Engineer: The target is the bacterial cobalamin biosynthesis protein CbiX.

Target sequence: MQAAGLSHPRVALVDHGTPAEVVNRVRNAVADQLAVLLQTEVAAVAACSMERREGIEYDFNEPLLERVAQLDGWAAADVVVALFFLLPGRHAGAGGDVAEICDGLIAQHTLRSAVRTPLLGEHPRLIDILADRLRAALDSSVEQA

Starting minibinder: SNPLKPLEKALYKLENGDYDFDDDDDDEEELEEFVFMLLSPEELTEIAADNVEFVVVFRRPRA

The two are predicted to dock like this:
Amino acid sequence: MQAAGLSHPRVALVDHGTPAEVVNRVRNAVADQLAVLLQTEVAAVAACSMERREGIEYDFNEPLLERVAQLDGWAAADVVVALFFLLPGRHAGAGGDVAEICDGLIAQHTLRSAVRTPLLGEHPRLIDILADRLRAALDSSVEQA
Amino acid sequence: SNPLKPLEKALYKLENGDYDFDDDDDDEEELEEFVFMLLSPEELTEIAADNVEFVVVFRRPRA
């Protein structure tokens, strides 16, 4: 079936990169769950980072988005770049670091296409969840046990 | 420290669109990590999946 978008693209779940393994495990858990949830609609899901610090102790961020095409089966692929970011800033926003990496991969023909999603923080459900958590926290501080 | 302040800060930034593109502030990265650790992987996955499906297939009902 041909939808208006891409036919069975690969998905790169992209975060900023982090020095904290516990935070990295959240990204990886989401990538694993996406692969199951979307298995009939996408060809593969891979977790990757925009950048990382030097040193083998930070290898858990790998692969970097700029080298995602080196994954088996990803060369010259169509990729949806799923932005695992709260705020656009200079990294995830229009014309930011992620966009520059994607543009470079396309210009060099390393990927056939790289289409970015909206940010997680732009999704109204994320805002609703945070508002609910704030309301719950305020109610707890007022009710005194 | 006070968990209410980071929640208030995150909501303010998201609701007002008041981002500063010239600032690579460690505070924003800490806020992002706080929020992603606060939500469950399941909640994050639902949101991420919706974003991906919007781009890939446009199969979701619009009713």

Analyst: All structures and binding effects here come from computed models of the complex, not from measurements.

Engineer: What happens with the binder changes p.Leu11Asn, p.Glu29Thr, p.Glu33Phe and p.Glu43Tyr?

Analyst: This mutant is predicted to bind much more weakly than the start. In helix 1, polar Asn11 abandons target Leu130, Ala131 and Leu134. Phe33 in helix 2 loses a hydrogen bond to target Thr18, Tyr43 in helix 3 loses a salt bridge to target Arg133, and the binder shifts. Any of these losses could contribute.

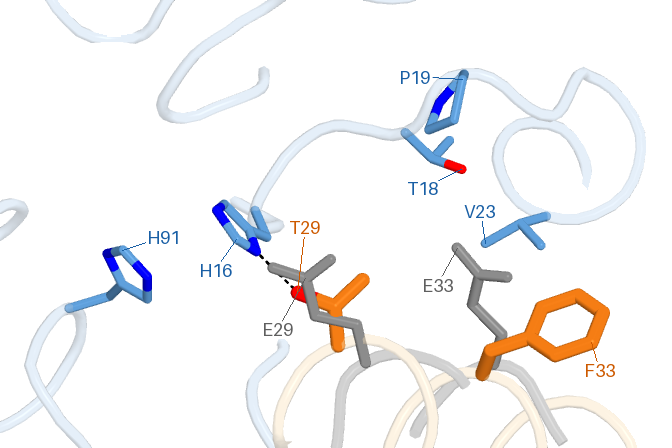
Changes p.Glu29Thr and p.Glu33Phe, old side chains gray and new orange, with target His16, Thr18 and Val23 in blue. Each close-up shows one of several predicted models, with close polar atoms joined by dashes; the discussion ignores those that don't recur across predictions.

Engineer: What about p.Leu14Tyr, p.Glu33Ala, p.Glu42Lys and p.Ala48Glu?

Analyst: Predicted binding is far weaker, with no reliable placement of the binder. Ala48 in helix 3 normally meets target Leu34, so glutamate may put charge in a greasy spot.

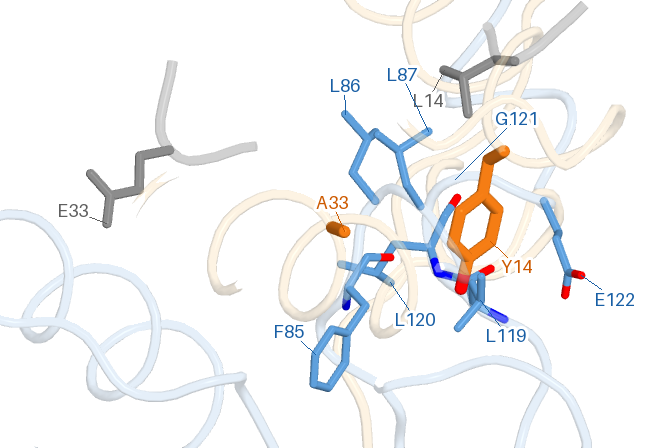
Changes p.Leu14Tyr and p.Glu33Ala overlaid on the starting pose, with target Leu86 and Gly121.

Engineer: And p.Glu8Arg, p.Asp23Tyr, p.Leu38Glu and p.Asn51His?

Analyst: This mutant is predicted to bind more tightly and becomes the incumbent, the base for further changes. Glu38, ending helix 2, makes a salt bridge with target Arg133 that leucine cannot. Loop residue Tyr23 reaches target Arg90. His51 in helix 3 gains target His123 but loses a hydrogen bond to the target's Leu119 backbone. No change can be credited alone.

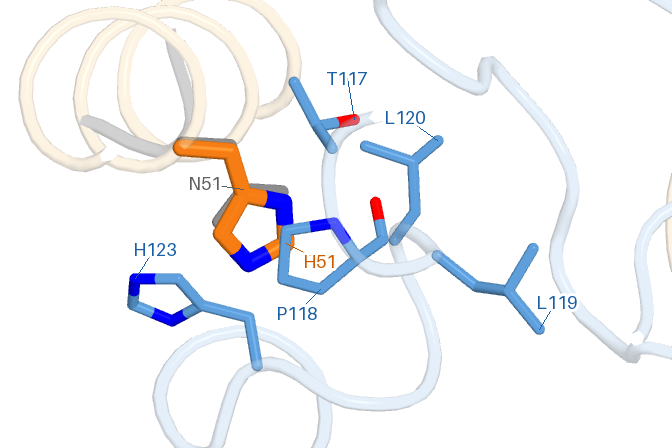
Change p.Asn51His with target Thr117, Pro118 and His123.

Engineer: How do p.Leu7Ile, p.Leu44Phe and p.Arg59Ile fare?

Analyst: The mutant is expected to bind much more weakly than the incumbent, and its placement is uncertain. Leu44 in helix 3 fits against target Val30 and Phe84, where a rigid ring may be too bulky.

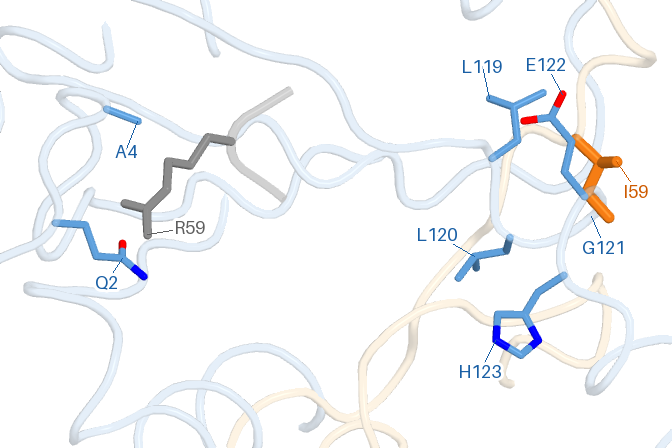
Change p.Arg59Ile overlaid on the incumbent's pose, with target Gln2 and Ala4.

Engineer: What of p.Arg8Lys, p.Asp22Glu and p.Glu46Asn?

Analyst: Predicted binding is about the same, so the incumbent stays. Lys8 in helix 1 rests on target Leu134 as arginine does. Asn46 in helix 3 gives up a salt bridge to target Arg125, suggesting that pair is dispensable.

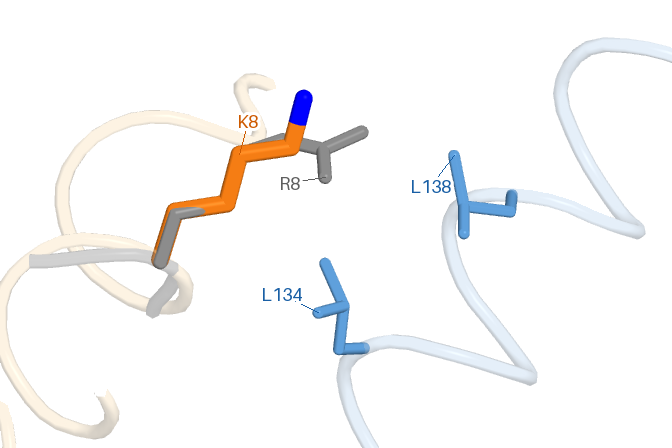
Change p.Arg8Lys with target Leu134 and Leu138.

Engineer: And p.Leu11Ala, p.Ile47Pro, p.Arg60Leu and p.Arg62His?

Analyst: Much weaker binding is predicted, without a dependable complex. Alanine probably underfills the hydrophobic patch under binder Leu11. Proline may distort helix 3 where Ile47 meets target Leu120 and His123.

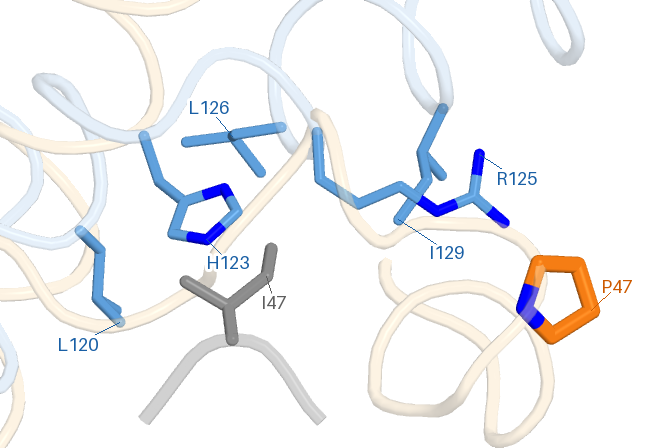
Change p.Ile47Pro overlaid on the incumbent's pose, with target Leu120, His123 and Leu126.

Engineer: What comes of p.Leu4Trp, p.Leu11Met, p.Glu28Ala and p.Val52Leu?

Analyst: This one is predicted to bind more weakly. In helix 1, Trp4 loses target Leu138, and Met11 loses target Ile127 and Leu134. Binder Ala28 and Leu52 let go of target Leu87 and Leu38, respectively. Shape seems to matter as well as hydrophobicity.

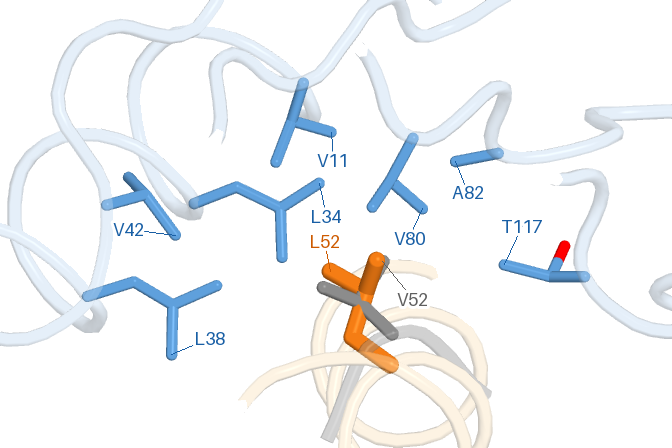
Change p.Val52Leu with target Val11, Leu38 and Val80.

Engineer: How about p.Glu38Tyr, p.Glu43Gln, p.Thr45Pro and p.Ile47Gln?

Analyst: Modelled binding weakens sharply, and no trustworthy arrangement emerges. Both acids that pair with target Arg133 disappear, while helix 3 receives a proline and a polar replacement for Ile47. Each is a plausible cause.

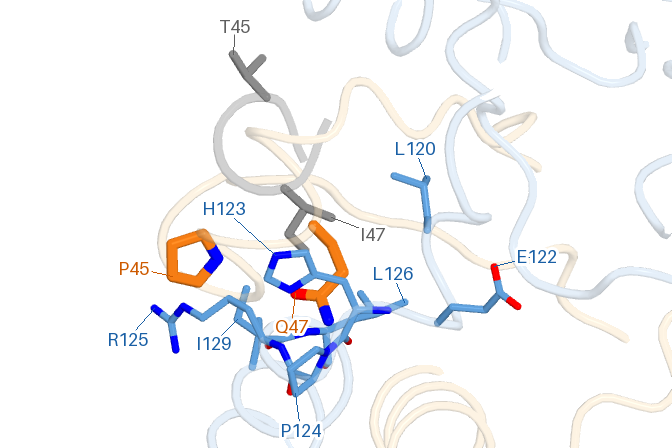
Changes p.Ile47Gln and p.Thr45Pro overlaid on the incumbent's pose, with target Leu120, His123 and Arg125.

Engineer: And p.Pro41Lys, p.Glu43Trp and p.Val55Leu, all in helix 3?

Analyst: The mutant is expected to bind more weakly. Trp43 still touches target Ile129 but cannot form the salt bridge with Arg133, and binder Glu42 loses its hydrogen bond to target Gln33. New contacts, including Lys41 against target Val26, apparently do not compensate.

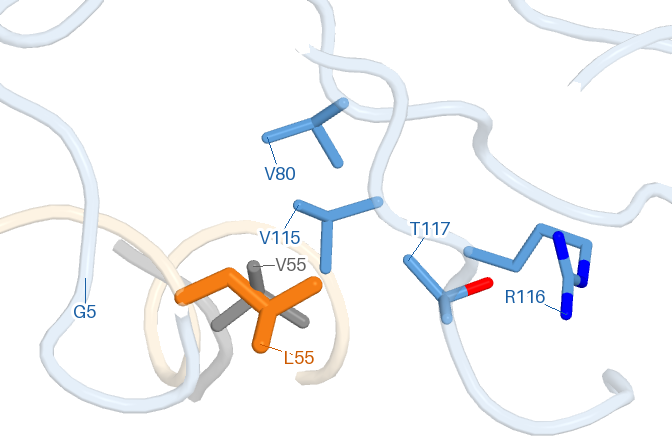
Change p.Val55Leu with target Val80, Val115 and Thr117.

Engineer: What if p.Val55Leu comes with p.Asp20Glu and p.Phe21Thr?

Analyst: Predicted binding is essentially unchanged, and the incumbent remains. Neither new loop residue holds onto the target. Leu55 keeps target Val115 and Thr117 while losing Val80. It looks tolerated, which points to the other changes in the previous mutant.

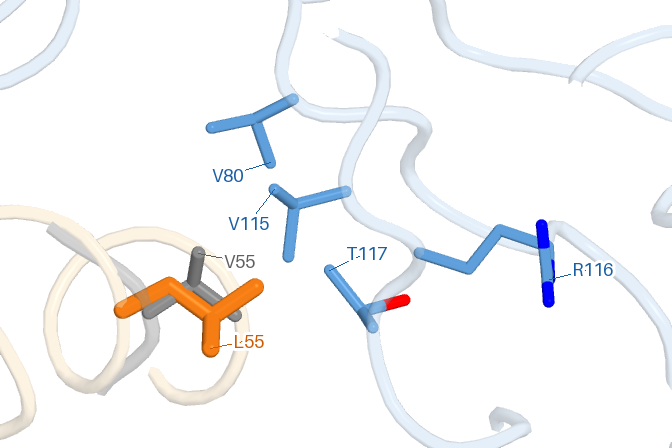
Change p.Val55Leu with target Val80, Val115, Arg116 and Thr117.

Engineer: What do p.Glu32Phe, p.Glu43Asp and p.His51Phe do?

Analyst: They weaken predicted binding greatly. Phe32 in helix 2 and Phe51 in helix 3 still touch the target but lose hydrogen bonds to its backbone at Leu86 and Pro118. The shorter Asp43 misses target Arg133 here. Nonpolar contact seems a poor substitute for these polar links.

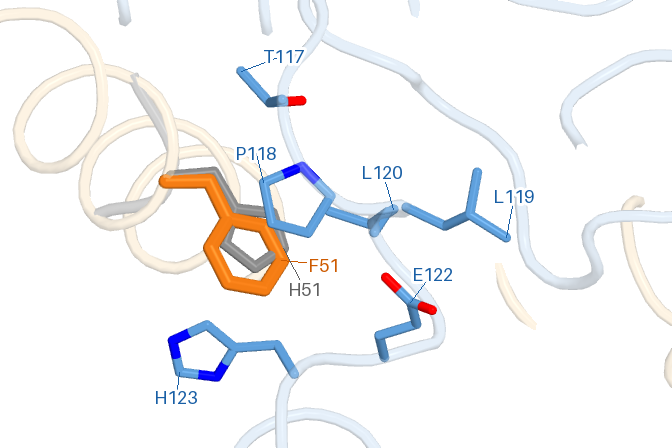
Change p.His51Phe with target Pro118, Leu119 and His123.

Engineer: And p.Val35Ile, p.Leu39Ile, p.Glu42Trp and p.His51Gln?

Analyst: This mutant is predicted to bind far more weakly, with too uncertain a position for contacts to explain why. In the incumbent, Val35 in helix 2 and loop residue Leu39 both meet target Leu130, and Glu42 hydrogen-bonds to target Gln33.

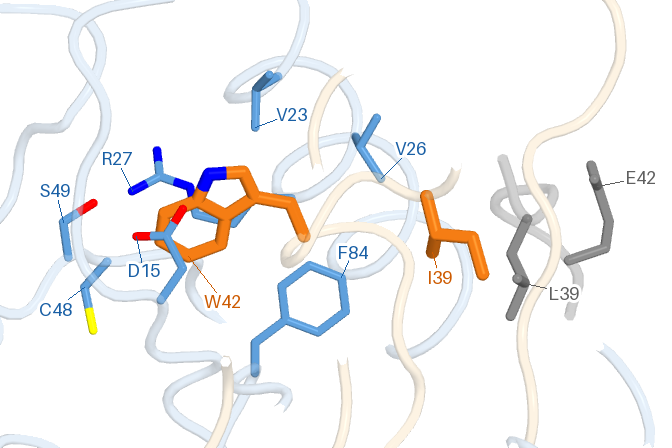
Changes p.Glu42Trp and p.Leu39Ile overlaid on the incumbent's pose, with target Val23, Val26 and Phe84.

Engineer: What about p.Glu38Asn, p.Thr45Val and p.Val52Met?

Analyst: Weaker binding is predicted. Neutral Asn38 trades the salt bridge to target Arg133 for a backbone hydrogen bond. Val45 in helix 3 lacks the hydroxyl that bonds to target Gln33. Met52 additionally reaches target Ala82, but the polar losses may outweigh that.

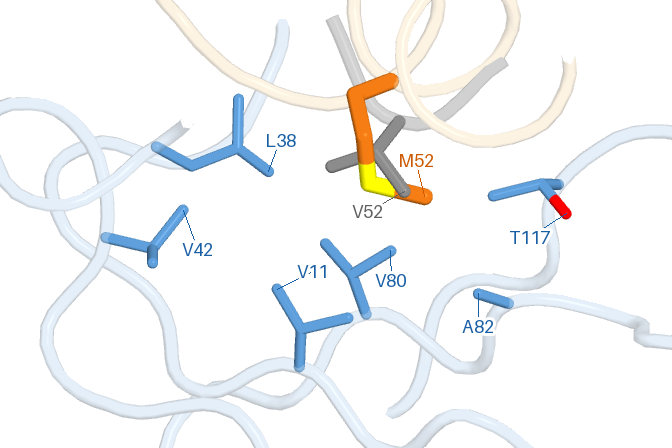
Change p.Val52Met with target Val11, Leu38, Val80 and Ala82.

Engineer: How do p.Leu4Ile, p.Leu11Ile and p.Ile47Val fare?

Analyst: The mutant is predicted to bind more tightly and takes over as incumbent. In helix 1, Ile4 adds target Leu134, while Ile11 keeps target Leu130, Ala131 and Leu134 but drops Ile127. Val47 in helix 3 drops target Leu126. These beta-branched side chains may fit the hydrophobic surface better, though the contacts do not clearly explain the gain.

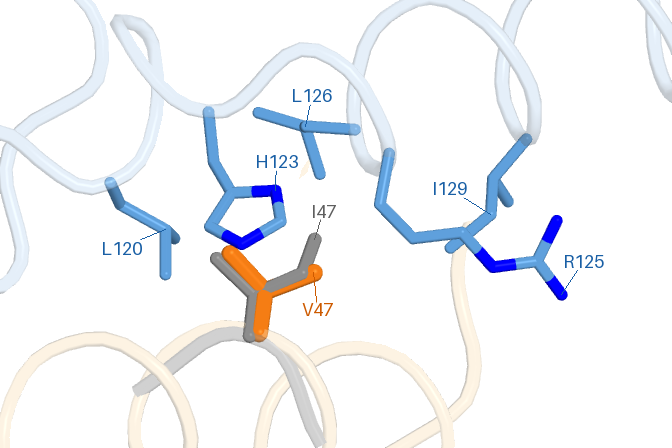
Change p.Ile47Val with target Leu120, His123, Arg125 and Leu126.

Engineer: And p.Glu29His, p.Leu39Glu, p.Glu43Trp and p.Arg60Ser?

Analyst: Computed binding is much weaker than the new incumbent's. Loop residue Glu39 leaves target Ile129 and Leu130 to pair with Arg133, which loses its bridges to binder positions 38 and 43. Exchanging a hydrophobic anchor for a charge is probably costly.

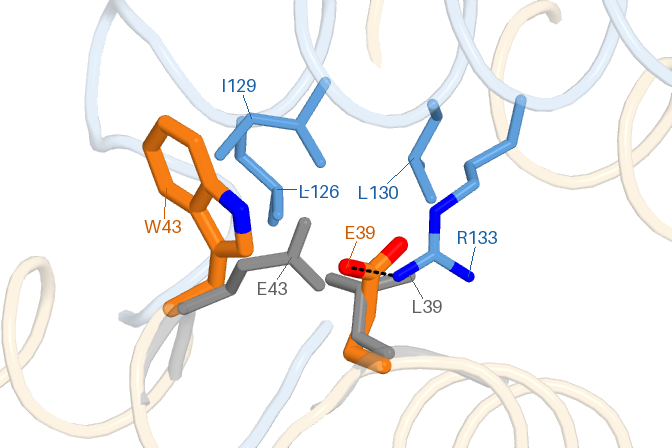
Changes p.Leu39Glu and p.Glu43Trp with target Ile129, Leu130 and Arg133.

Engineer: What happens with p.Lys13Ile, p.Glu29Arg, p.Glu43Asp and p.Ala48Ile?

Analyst: Predicted binding holds about level, so the incumbent stays. Ile48 extends beyond target Leu34 to Phe84 and Leu120, while Arg29 in helix 2 loses the hydrogen bond to target His16; the effects may cancel. This time Asp43 keeps the salt bridge to target Arg133.

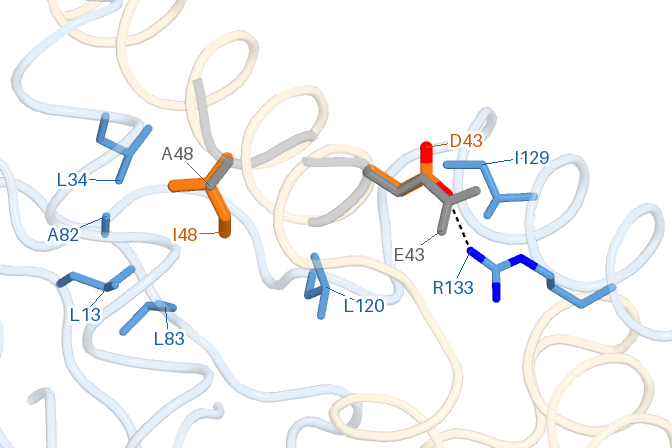
Changes p.Ala48Ile and p.Glu43Asp with target Leu34, Leu120 and Arg133.

Engineer: And p.Asn2Gln, p.Phe21Tyr, p.Glu33Leu and p.Leu44Ser?

Analyst: That mutant is expected to bind much more weakly and cannot be placed reliably. Leucine cannot reproduce binder Glu33's hydrogen bond to target Thr18, and small, polar Ser44 probably leaves target Val30 and Phe84 poorly covered.

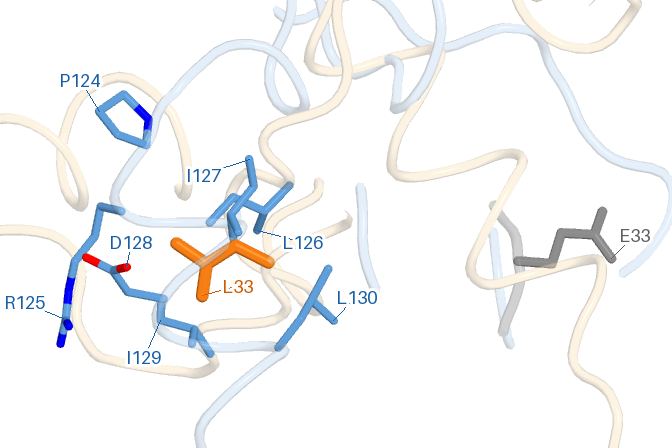
Change p.Glu33Leu overlaid on the incumbent's pose, with target Arg125, Leu126 and Ile129.

Engineer: Which design is best overall?

Analyst: The incumbent, which is predicted to bind more tightly than the start and has a confidently modelled interface. It carries p.Leu4Ile, p.Glu8Arg, p.Leu11Ile, p.Asp23Tyr, p.Leu38Glu, p.Ile47Val and p.Asn51His.

Final sequence: SNPIKPLRKAIYKLENGDYDFDYDDDDEEELEEFVFMELSPEELTEVAADHVEFVVVFRRPRA

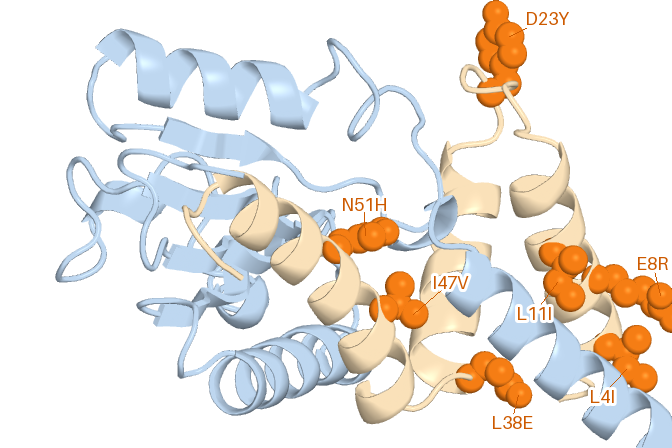
The final complex, target pale blue and binder pale orange, with side chains that differ from the start as orange spheres.

Engineer: What does this target want from a binder?

Analyst: Because the changes come in groups, individual preferences are inferences. The predictions favor branched aliphatic side chains on the target's hydrophobic patches: binder Ile4 and Ile11 around target Leu134, Leu39 on target Ile129 and Leu130, Leu44 on target Val30 and Phe84, Val47 on target Leu120, and Val52 on target Val11 and Leu38. Binder positions 48 and 55 appear to accept somewhat larger aliphatic residues.

They also favor acids at binder positions 38 and 43 facing target Arg133. Hydrogen bonds run from binder Glu32 and His51 to the target backbone, from Glu33 to target Thr18, and from Glu42 and Thr45 to target Gln33. The predictions disfavor replacing those polar partners with nonpolar groups, putting polar or bulky aromatic side chains at the aliphatic anchors, and introducing proline within helix 3.